A phenylalanine near the C-terminus marked the site on this target, an S-protein homolog from Vitis rotundifolia. The binder, a nanobody, lay against the strand carrying that residue and against a second stretch of strand. All structures and outcomes here were computed predictions, and none came from an assay.

Target: MSFLSGDTQAQQQGYREDGWLRDIFRPKFKILIDNRLRIPLAILCHSEDENSGNQVIQPGRSYSFQFRIYGFLILGPTVYCNMRWGPSSLEFTAYDGWRDRNEVGLHYSVNRNGIYINSNGQLSKFIEWV

Starting nanobody: EVQLVESGGGLVQPGGSLRLSCAASGRTINDYPMAWFRQAPGQEREFVAGIISPYDARLYADSVRGRFTNSRDNSKNTLYLQMNSLRAEDTAVYYCAAGKGNPYRLSTEPEDYDYWGQGTLVTVSS

Backbone model:
């Protein structure tokens, strides 16, 4: 047995029946956004059921938005993010249940040249701007 | 090769709405970064809105943010610009444009676009 008291106590202290069942059937998914600009990055991410609220990510800082997906369905929620910095405004689909079905989380980094994503350990650009 | 034809321009009063269409032929619009530009008399072409297929990313000029919405209908191979809360300063010829380059690149520069439509005139006047 490993981690005997910690794991057992956490399970027992989570005695609400829907808590751990919810985590199995509706697991949490995280979107992480880094601001690598030298100016603040305003962001609003939302789905049908959840909303990040208006967030301002200071230069060099990060923000994470968590939401529940459907563990068995590829038609999970769609998450849209609106970003604003300086004179620019961008909208994009930050999570899609079919597109992202093999991901356990998503990581976006915003810099002056564009937005990069980290997918399965590989960094790739999804938007460049000039 | 792609050919672009804009339509939907016209005369509208301030506060009104119009929807512009850009019908594409030759290739599917998903293959290209697409943009709307506009040109008022005596002025250079100005970026309005851009769209790329990856992640359905849409970029807007600050002057139209919140009022204009860029979208596409792949079944009709058509790009749309929904213009709401129109103002006199929106009066211009609106152009649809497509780039041959990197499909992940949104550019606000006209020289990055290889294919252009003929334009459609939007006049916002009381």
């Amino acid at each position: 047995m490993s981690f005997l008291s910690g794991d057992t106590q956490a399970q027992q202290q989570g005695y609400r029946e829907d808590g751990w069942l919810r985590d199995i059937f509706r697991p949490k998914f995280k979107i992480l956004i880094d601001n690598r600009l030298r100016i603040p990055l305003a962001i609003l991410c939302h789905s049908e059921d959840e909303n990040s609220g208006n967030q301002v990510i200071q230069p060099g800082r990060s923000y994470s938005f968590q939401f529940r997906i459907y563990g068995f369905l590829i038609l999970g929620p769609t998450v849209y993010c609106n970003m604003r910095w300086g004179p620019s405004s961008l909208e994009f689909t930050a999570y899609d249940g079919w597109r992202d079905r093999n991901e356990v989380g998503l990581h976006y980094s915003v810099n002056r040249n564009g937005i990069y994503i980290n997918s399965n350990g590989q960094l790739s650009k999804f938007i460049e701007w000039v | 090769e792609v050919q672009l034809v804009e339509s939907g321009g016209g005369l509208v009063q301030p506060g009104g709405s119009l929807r512009l269409s850009c019908a594409a032929s030759g290739r599917t619009i998903n293959d290209y970064p697409m943009a709307w530009f506009r040109q008022a008399p005596g002025q250079e072409r100005e970026f309005v809105a851009g769209i790329i297929s990856p992640y359905d990313a849409r970029l807007y000029a600050d002057s139209v943010r919140g009022r204009f919405t860029n979208s596409r209908d792949n079944s009709k191979n058509t790009l749309y610009l929904q213009m709401n809360s129109l103002r006199a300063e929106d009066t211009a010829v609106y152009y649809c444009a497509a780039g041959k380059g990197n499909p992940y690149r949104l550019s606000t520069e006209p020289e990055d676009y290889d294919y252009w439509g003929q334009g459609t005139l939007v006049t916002v006047s009381s």

Numbering ran sequentially along each chain, without an antibody scheme. The nanobody's CDR2 and adjoining framework made backbone hydrogen bonds to target Ser89, Glu91 and Thr93, while CDR3 followed the target from Phe126 to Val130. Every substitution was made in the binder, on the best sequence so far, called the working design.

The first variant was p.Ser53His+p.Tyr55Phe, in CDR2. Ser53 had no lasting contact, whereas Tyr55 bonded by its backbone to target Thr93 and lay against Arg99 and Phe126. The resulting complex was predicted to be looser than the starting one. His53 remained unengaged, and Phe55 kept those contacts while adding target Phe92, Ile117, Lys125 and Ile127. The broader packing left the decline unexplained.

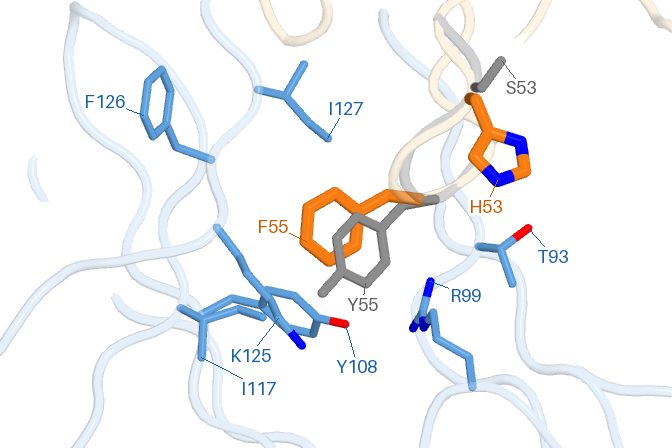
Substitutions p.Ser53His+p.Tyr55Phe near target Arg99, Ile117 and Phe126, with old side chains gray, new ones orange and target residues blue. Each close-up shows one of several predicted models, with close polar atoms joined by dashes; the text counts only contacts that most of the models share.

In p.Tyr55Arg+p.Leu106Arg, the same tyrosine was replaced along with CDR3 Leu106, whose backbone bonded to target Glu128. Engineered into the working design, the pair greatly loosened predicted binding. No reliable pose emerged, so neither arginine could be blamed individually.

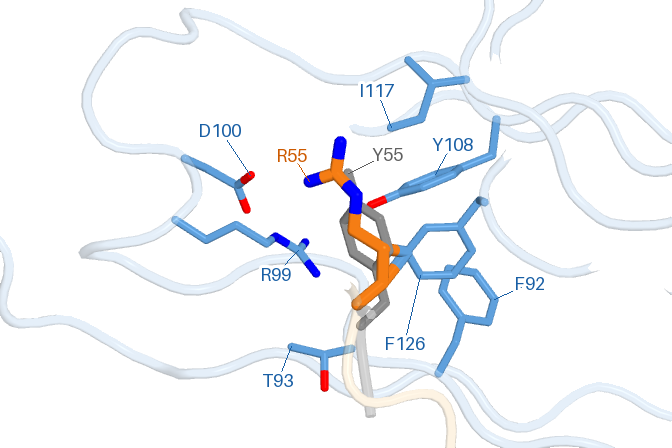
Substitution p.Tyr55Arg near target Arg99, Asp100 and Phe126.

The variant p.Leu106Tyr+p.Thr108Val altered that leucine and CDR3 Thr108, which hydrogen-bonded to the backbone of target Val130. The computed effect was strongly unfavorable, and the binder could not be placed with confidence. Valine resembles threonine in shape but lacks its hydroxyl, a possible cost alongside the bulkier tyrosine.

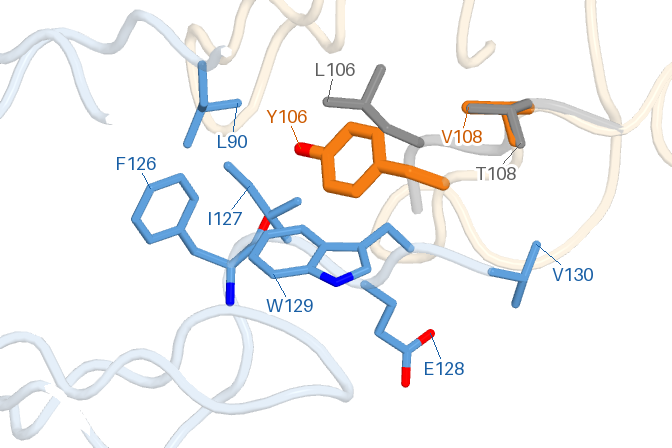
Substitutions p.Leu106Tyr+p.Thr108Val, laid onto the earlier pose, near target Ile127, Glu128 and Val130.

With p.Pro54Gly+p.Arg105Phe, CDR2 lost a proline that grazed target Phe126, and CDR3 an arginine resting on target Glu128 and Val130. The modelled binder appeared to bind far less tightly and had no dependable pose. Glycine may have made the loop too flexible, or phenylalanine may have suited the acidic neighbor poorly.

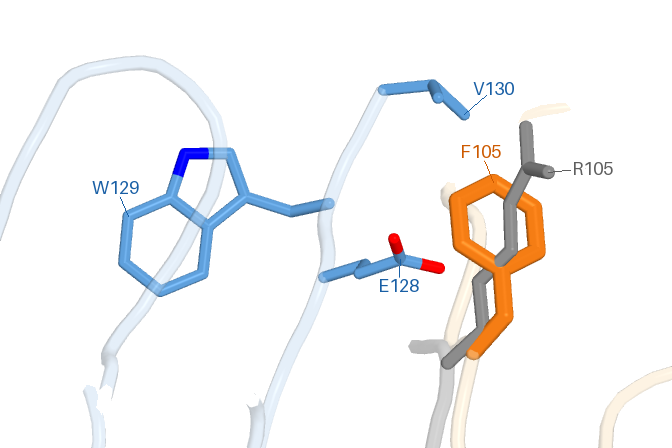
Substitution p.Arg105Phe, laid onto the earlier pose, near target Glu128, Trp129 and Val130.

Both substitutions in p.Asp56Asn+p.Arg58Lys lay in CDR2. Asp56 brushed target Glu91, Phe92 and Thr93, and Arg58 made a backbone bond to Glu91. Predicted binding came out stronger, and this variant became the working design. Local contacts were unchanged, but binder Arg105 gained a salt bridge to target Glu128. Removing a negative charge near Glu91 may have helped, although neither substitution was tested alone.

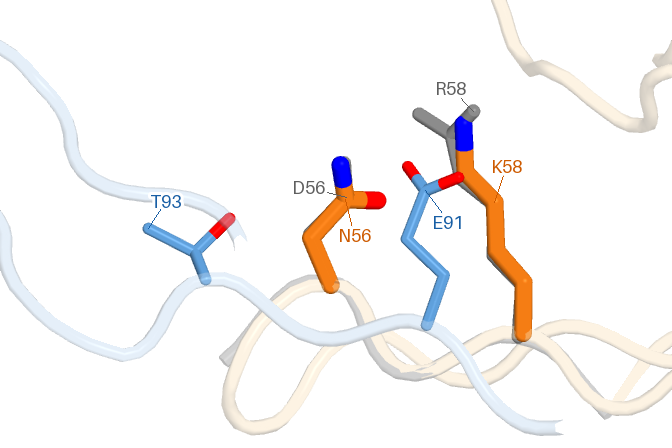
Substitutions p.Asp56Asn+p.Arg58Lys beside target Glu91 and Thr93.

Next, p.Asn56Asp+p.Arg105Lys restored the aspartate at lightly engaged position 56 and replaced the arginine bridging to target Glu128. The modelled complex was likely looser than with the working design. Lys105 lay against target Glu128 and Val130 without a salt bridge. Either that loss or the returning negative charge could have been responsible.

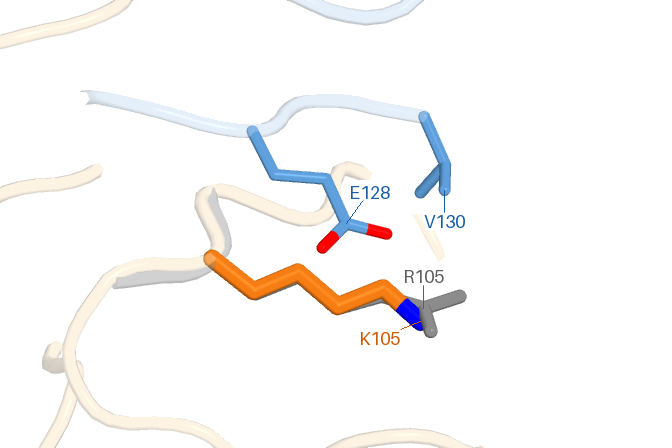
Substitution p.Arg105Lys beside target Glu128 and Val130.

The variant p.Tyr55Gln+p.Tyr104Gln removed two rings. Tyr55 by now lay against target Phe92, Arg99 and Ile127, and CDR3 Tyr104 bonded through its backbone to target Glu128. Together the substitutions sharply weakened predicted binding. Both glutamines kept their backbone bonds and hydrogen-bonded to the backbone of target Phe126, and binder Asn56 bonded to Thr93. However, position 55 left Phe92 and Arg99, and binder Thr108 released Val130. The new polar bonds apparently did not repay these losses.

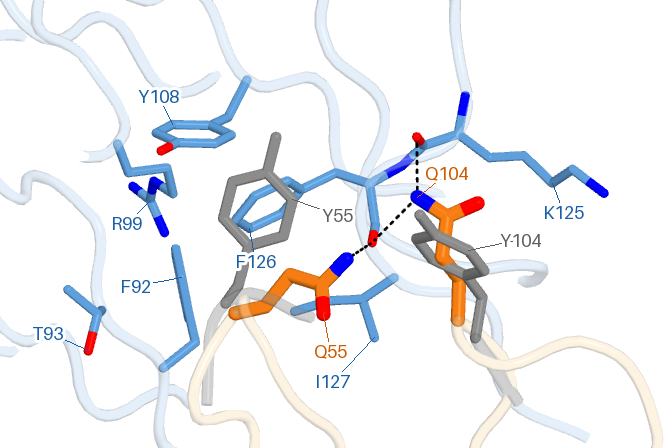
Substitutions p.Tyr55Gln+p.Tyr104Gln near target Thr93, Lys125 and Phe126.

In p.Ile52Phe+p.Tyr55Phe, phenylalanines replaced two CDR2 residues that both touched target Ile127. The prediction was strongly unfavorable, with no trustworthy pose. Phe55 had been compatible with a pose earlier, which cast suspicion on crowding by the ring at position 52.

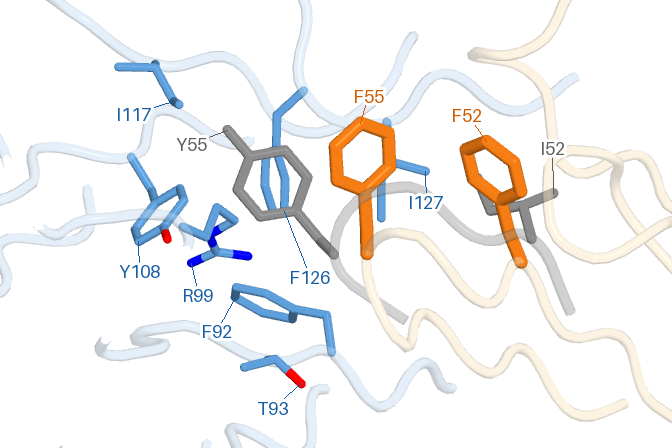
Substitutions p.Ile52Phe+p.Tyr55Phe near target Phe92, Phe126 and Ile127.

The variant p.Ala57Lys+p.Glu109Tyr changed CDR2 Ala57, set against target Ile127, and CDR3 Glu109, at the fringe of target Val130. With these, the binder appeared to bind much less tightly in the model, and its position was uncertain. A long, charged lysine may not have fitted the nonpolar space that held a methyl group.

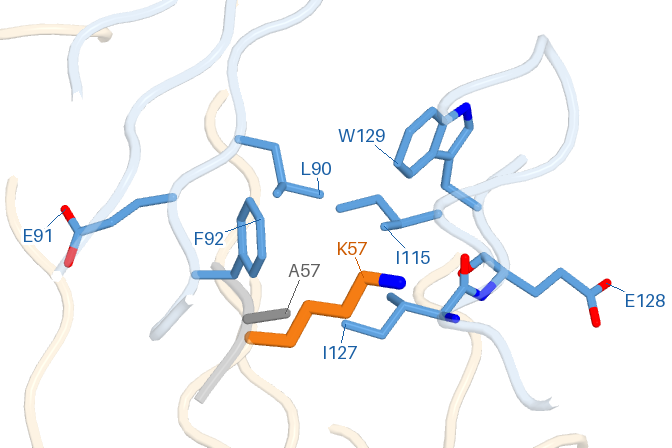
Substitution p.Ala57Lys, laid onto the earlier pose, near target Leu90, Phe92 and Ile127.

With p.Tyr55Met+p.Leu106Phe, the tyrosine against target Phe92, Arg99 and Ile127 was exchanged, as was the leucine whose backbone now bonded to target Glu128 and Val130. Computed binding came out far weaker. Met55 touched target Arg99, Phe126 and Ile127, and Phe106 kept its backbone bonds while reaching Leu90, Ile127 and Trp129. Binder Thr108 lost its bond to Val130, so the larger ring may have shifted CDR3.

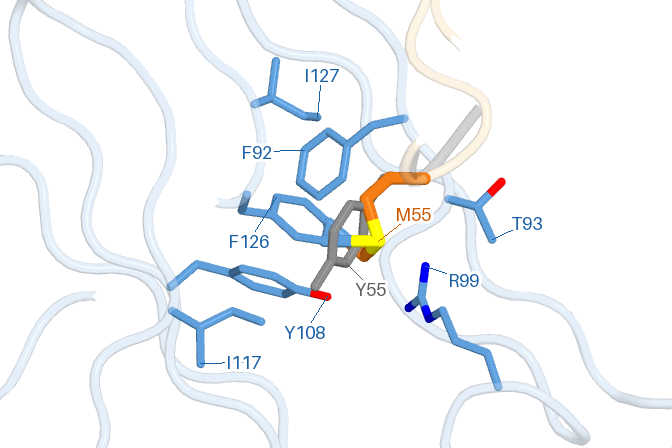
Substitution p.Tyr55Met near target Arg99, Phe126 and Ile127.

The pair p.Asn56Asp+p.Arg105Gln again altered the marginal asparagine and the arginine paired with target Glu128. This complex was predicted to be much looser. Asp56 bonded to target Thr93, but Gln105 merely rested on Glu128, and the bond from binder Thr108 to Val130 disappeared. Only position 105 distinguished this variant from the less damaging lysine version, suggesting that positive charge mattered there.

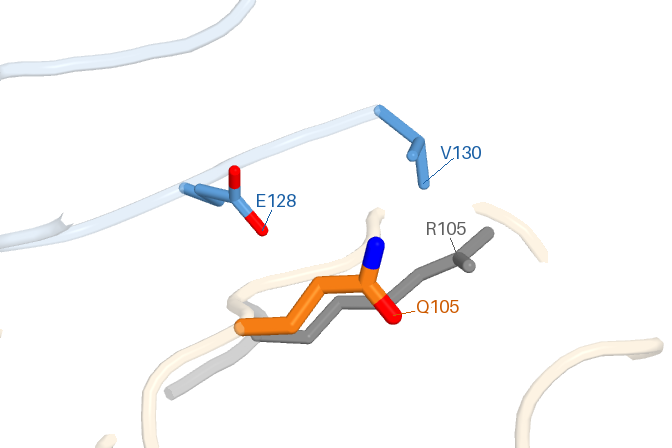
Substitution p.Arg105Gln beside target Glu128 and Val130.

In p.Tyr55Ile+p.Thr108Ile, isoleucines replaced the tyrosine beside target Arg99 and the threonine bonded to target Val130. Built into the working design, they greatly loosened predicted binding and left no credible pose. A lost hydroxyl at 108 and a shorter, branched side chain at 55 were both plausible causes.

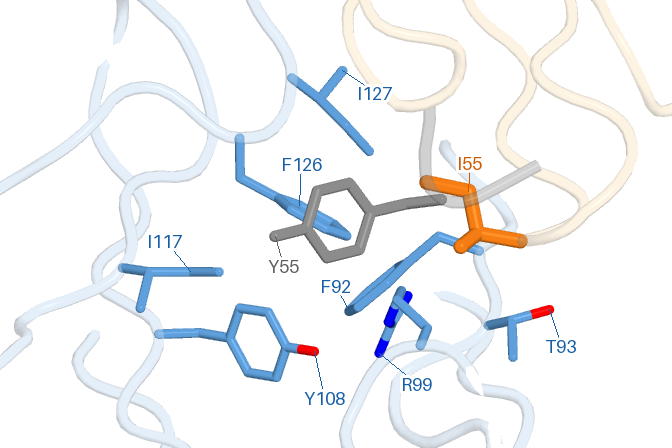
Substitution p.Tyr55Ile near target Phe92, Arg99 and Phe126.

The variant p.Tyr55Arg+p.Pro103Arg replaced that tyrosine and a CDR3 proline with no persistent target contact. The computed effect was favorable, and the variant became the working design. Arg103 stayed unengaged. Arg55 kept the backbone bond to target Thr93, lay along Arg99, Tyr108, Ile117 and Phe126, hydrogen-bonded to Tyr108 and formed a salt bridge with Asp100. Binder Ala57 met target Phe126 and Leu106 met Ile127, although some contacts with target Pro87, Glu128 and Val130 lapsed.

Arginine's long stem and charged tip seemed to suit this mixed pocket despite the like charge of target Arg99. Its earlier pairing with p.Leu106Arg had therefore probably suffered from that partner, though the backgrounds also differed.

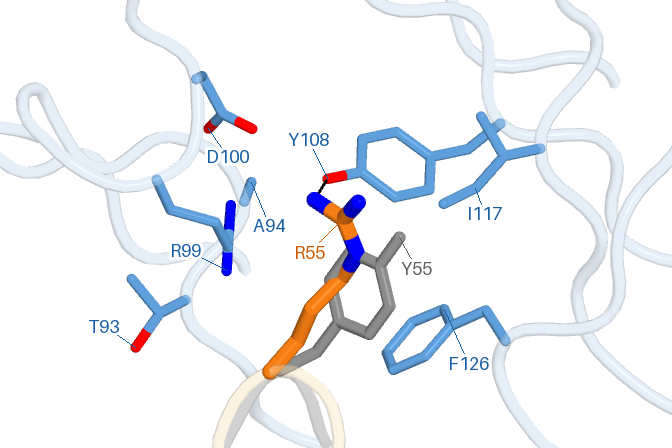
Substitution p.Tyr55Arg among target Arg99, Asp100, Tyr108, Ile117 and Phe126.

The substitutions p.Pro54Asn+p.Asp112Pro affected the proline now resting on target Phe126 and a CDR3 aspartate just reaching target Val130. The modelled binder appeared to bind far less tightly and could not be placed reliably. Removing one proline and adding another may have disturbed both loops.

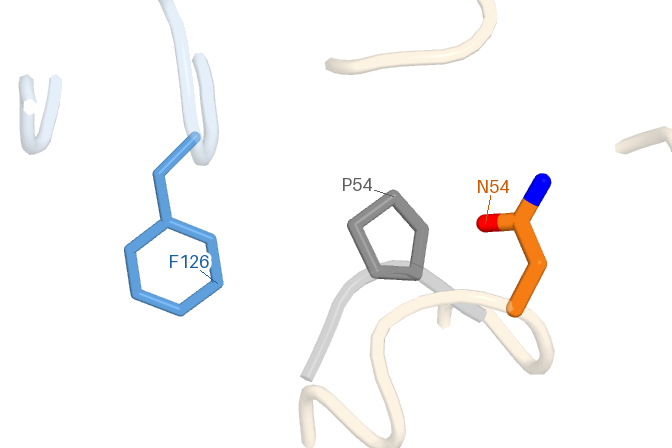
Substitution p.Pro54Asn, laid onto the earlier pose, beside target Phe126.

In p.Asn102Asp+p.Asp112Glu, that aspartate was lengthened, and CDR3 Asn102, hydrogen-bonded to target Glu128, became acidic. Predicted binding came out stronger, and both substitutions entered the working design. Asp102 formed a salt bridge with target Lys125, Glu112 settled against Val130, and binder Asp62 engaged target Pro87 by packing and a backbone bond. These gains presumably outweighed repulsion between Asp102 and target Glu128.

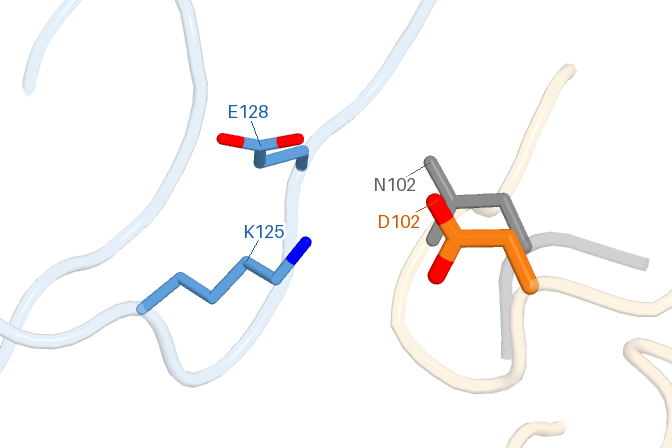
Substitution p.Asn102Asp near target Lys125 and Glu128.

The variant p.Arg105Met+p.Leu106Thr changed Arg105, now against target Val130, and Leu106, which touched target Ile127 and made backbone bonds to Glu128 and Val130. The computed complex was likely far looser, with no well-defined pose. Losing the charge at 105 or leucine's nonpolar fit could have explained this.

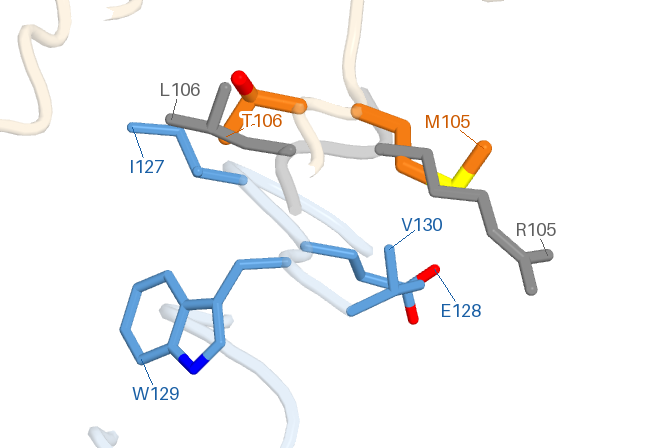
Substitutions p.Arg105Met+p.Leu106Thr near target Ile127, Glu128 and Val130.

With p.Arg55Ile+p.Lys58His, CDR2 gave up the arginine bridging to target Asp100 and the lysine backbone-bonded to target Glu91. Introduced into the working design, the pair greatly loosened predicted binding. His58 kept its backbone bond, but Ile55 touched only target Phe126 and Ile127, without the bonds to Thr93, Asp100 and Tyr108. Binder Ala57 and Tyr104 also left Phe126. Isoleucine probably lacked the reach and polarity for this pocket.

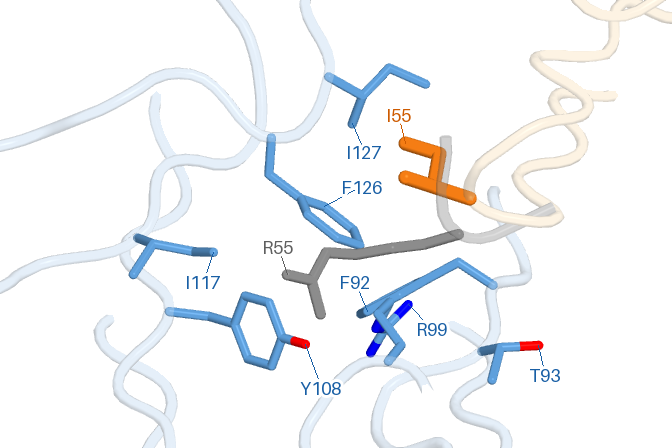
Substitution p.Arg55Ile near target Arg99, Tyr108, Phe126 and Ile127.

The best design overall carried p.Tyr55Arg+p.Asp56Asn+p.Arg58Lys+p.Asn102Asp+p.Pro103Arg+p.Asp112Glu. It was predicted to bind far better than the starting nanobody, with a confidently modelled interface.

Final nanobody: EVQLVESGGGLVQPGGSLRLSCAASGRTINDYPMAWFRQAPGQEREFVAGIISPRNAKLYADSVRGRFTNSRDNSKNTLYLQMNSLRAEDTAVYYCAAGKGDRYRLSTEPEEYDYWGQGTLVTVSS

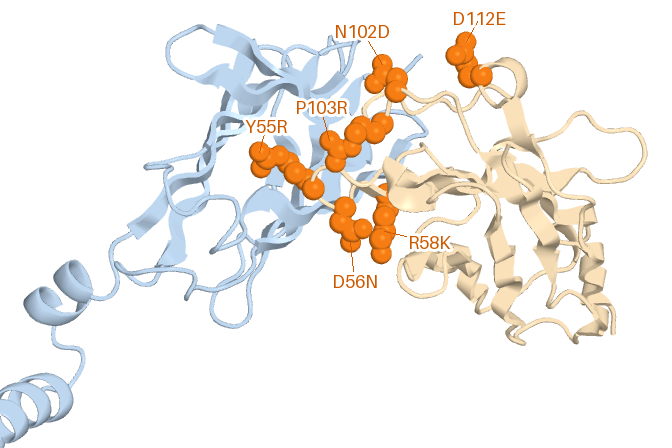
The whole final complex, with the target pale blue, the binder pale orange and side chains that differ from the start as orange spheres.

The predictions favored a binder that followed both target segments with backbone hydrogen bonds: positions 55, 58, 60 and 62 to target Thr93, Glu91, Ser89 and Pro87, and positions 104 and 106 to Glu128 and Val130. Around target Phe126 and Ile127 they favored the original Ile52, Pro54, Ala57, Tyr104 and Leu106, with Leu59 on target Leu90. Polar side chains did best with a suitable partner: arginine at 55 reaching target Asp100 and Tyr108, aspartate at 102 facing Lys125, and arginine at 105 near Glu128 and Val130. Neutral asparagine at 56 and the longer glutamate at 112 completed the pattern.

The models disfavored variants that enlarged 52 or 57, replaced Pro54, Arg105 or Leu106, or removed the hydroxyl at 108, and extra nonpolar contact was no guarantee of improvement. Because the substitutions came in pairs, these preferences were firmer for the combinations than for any single residue.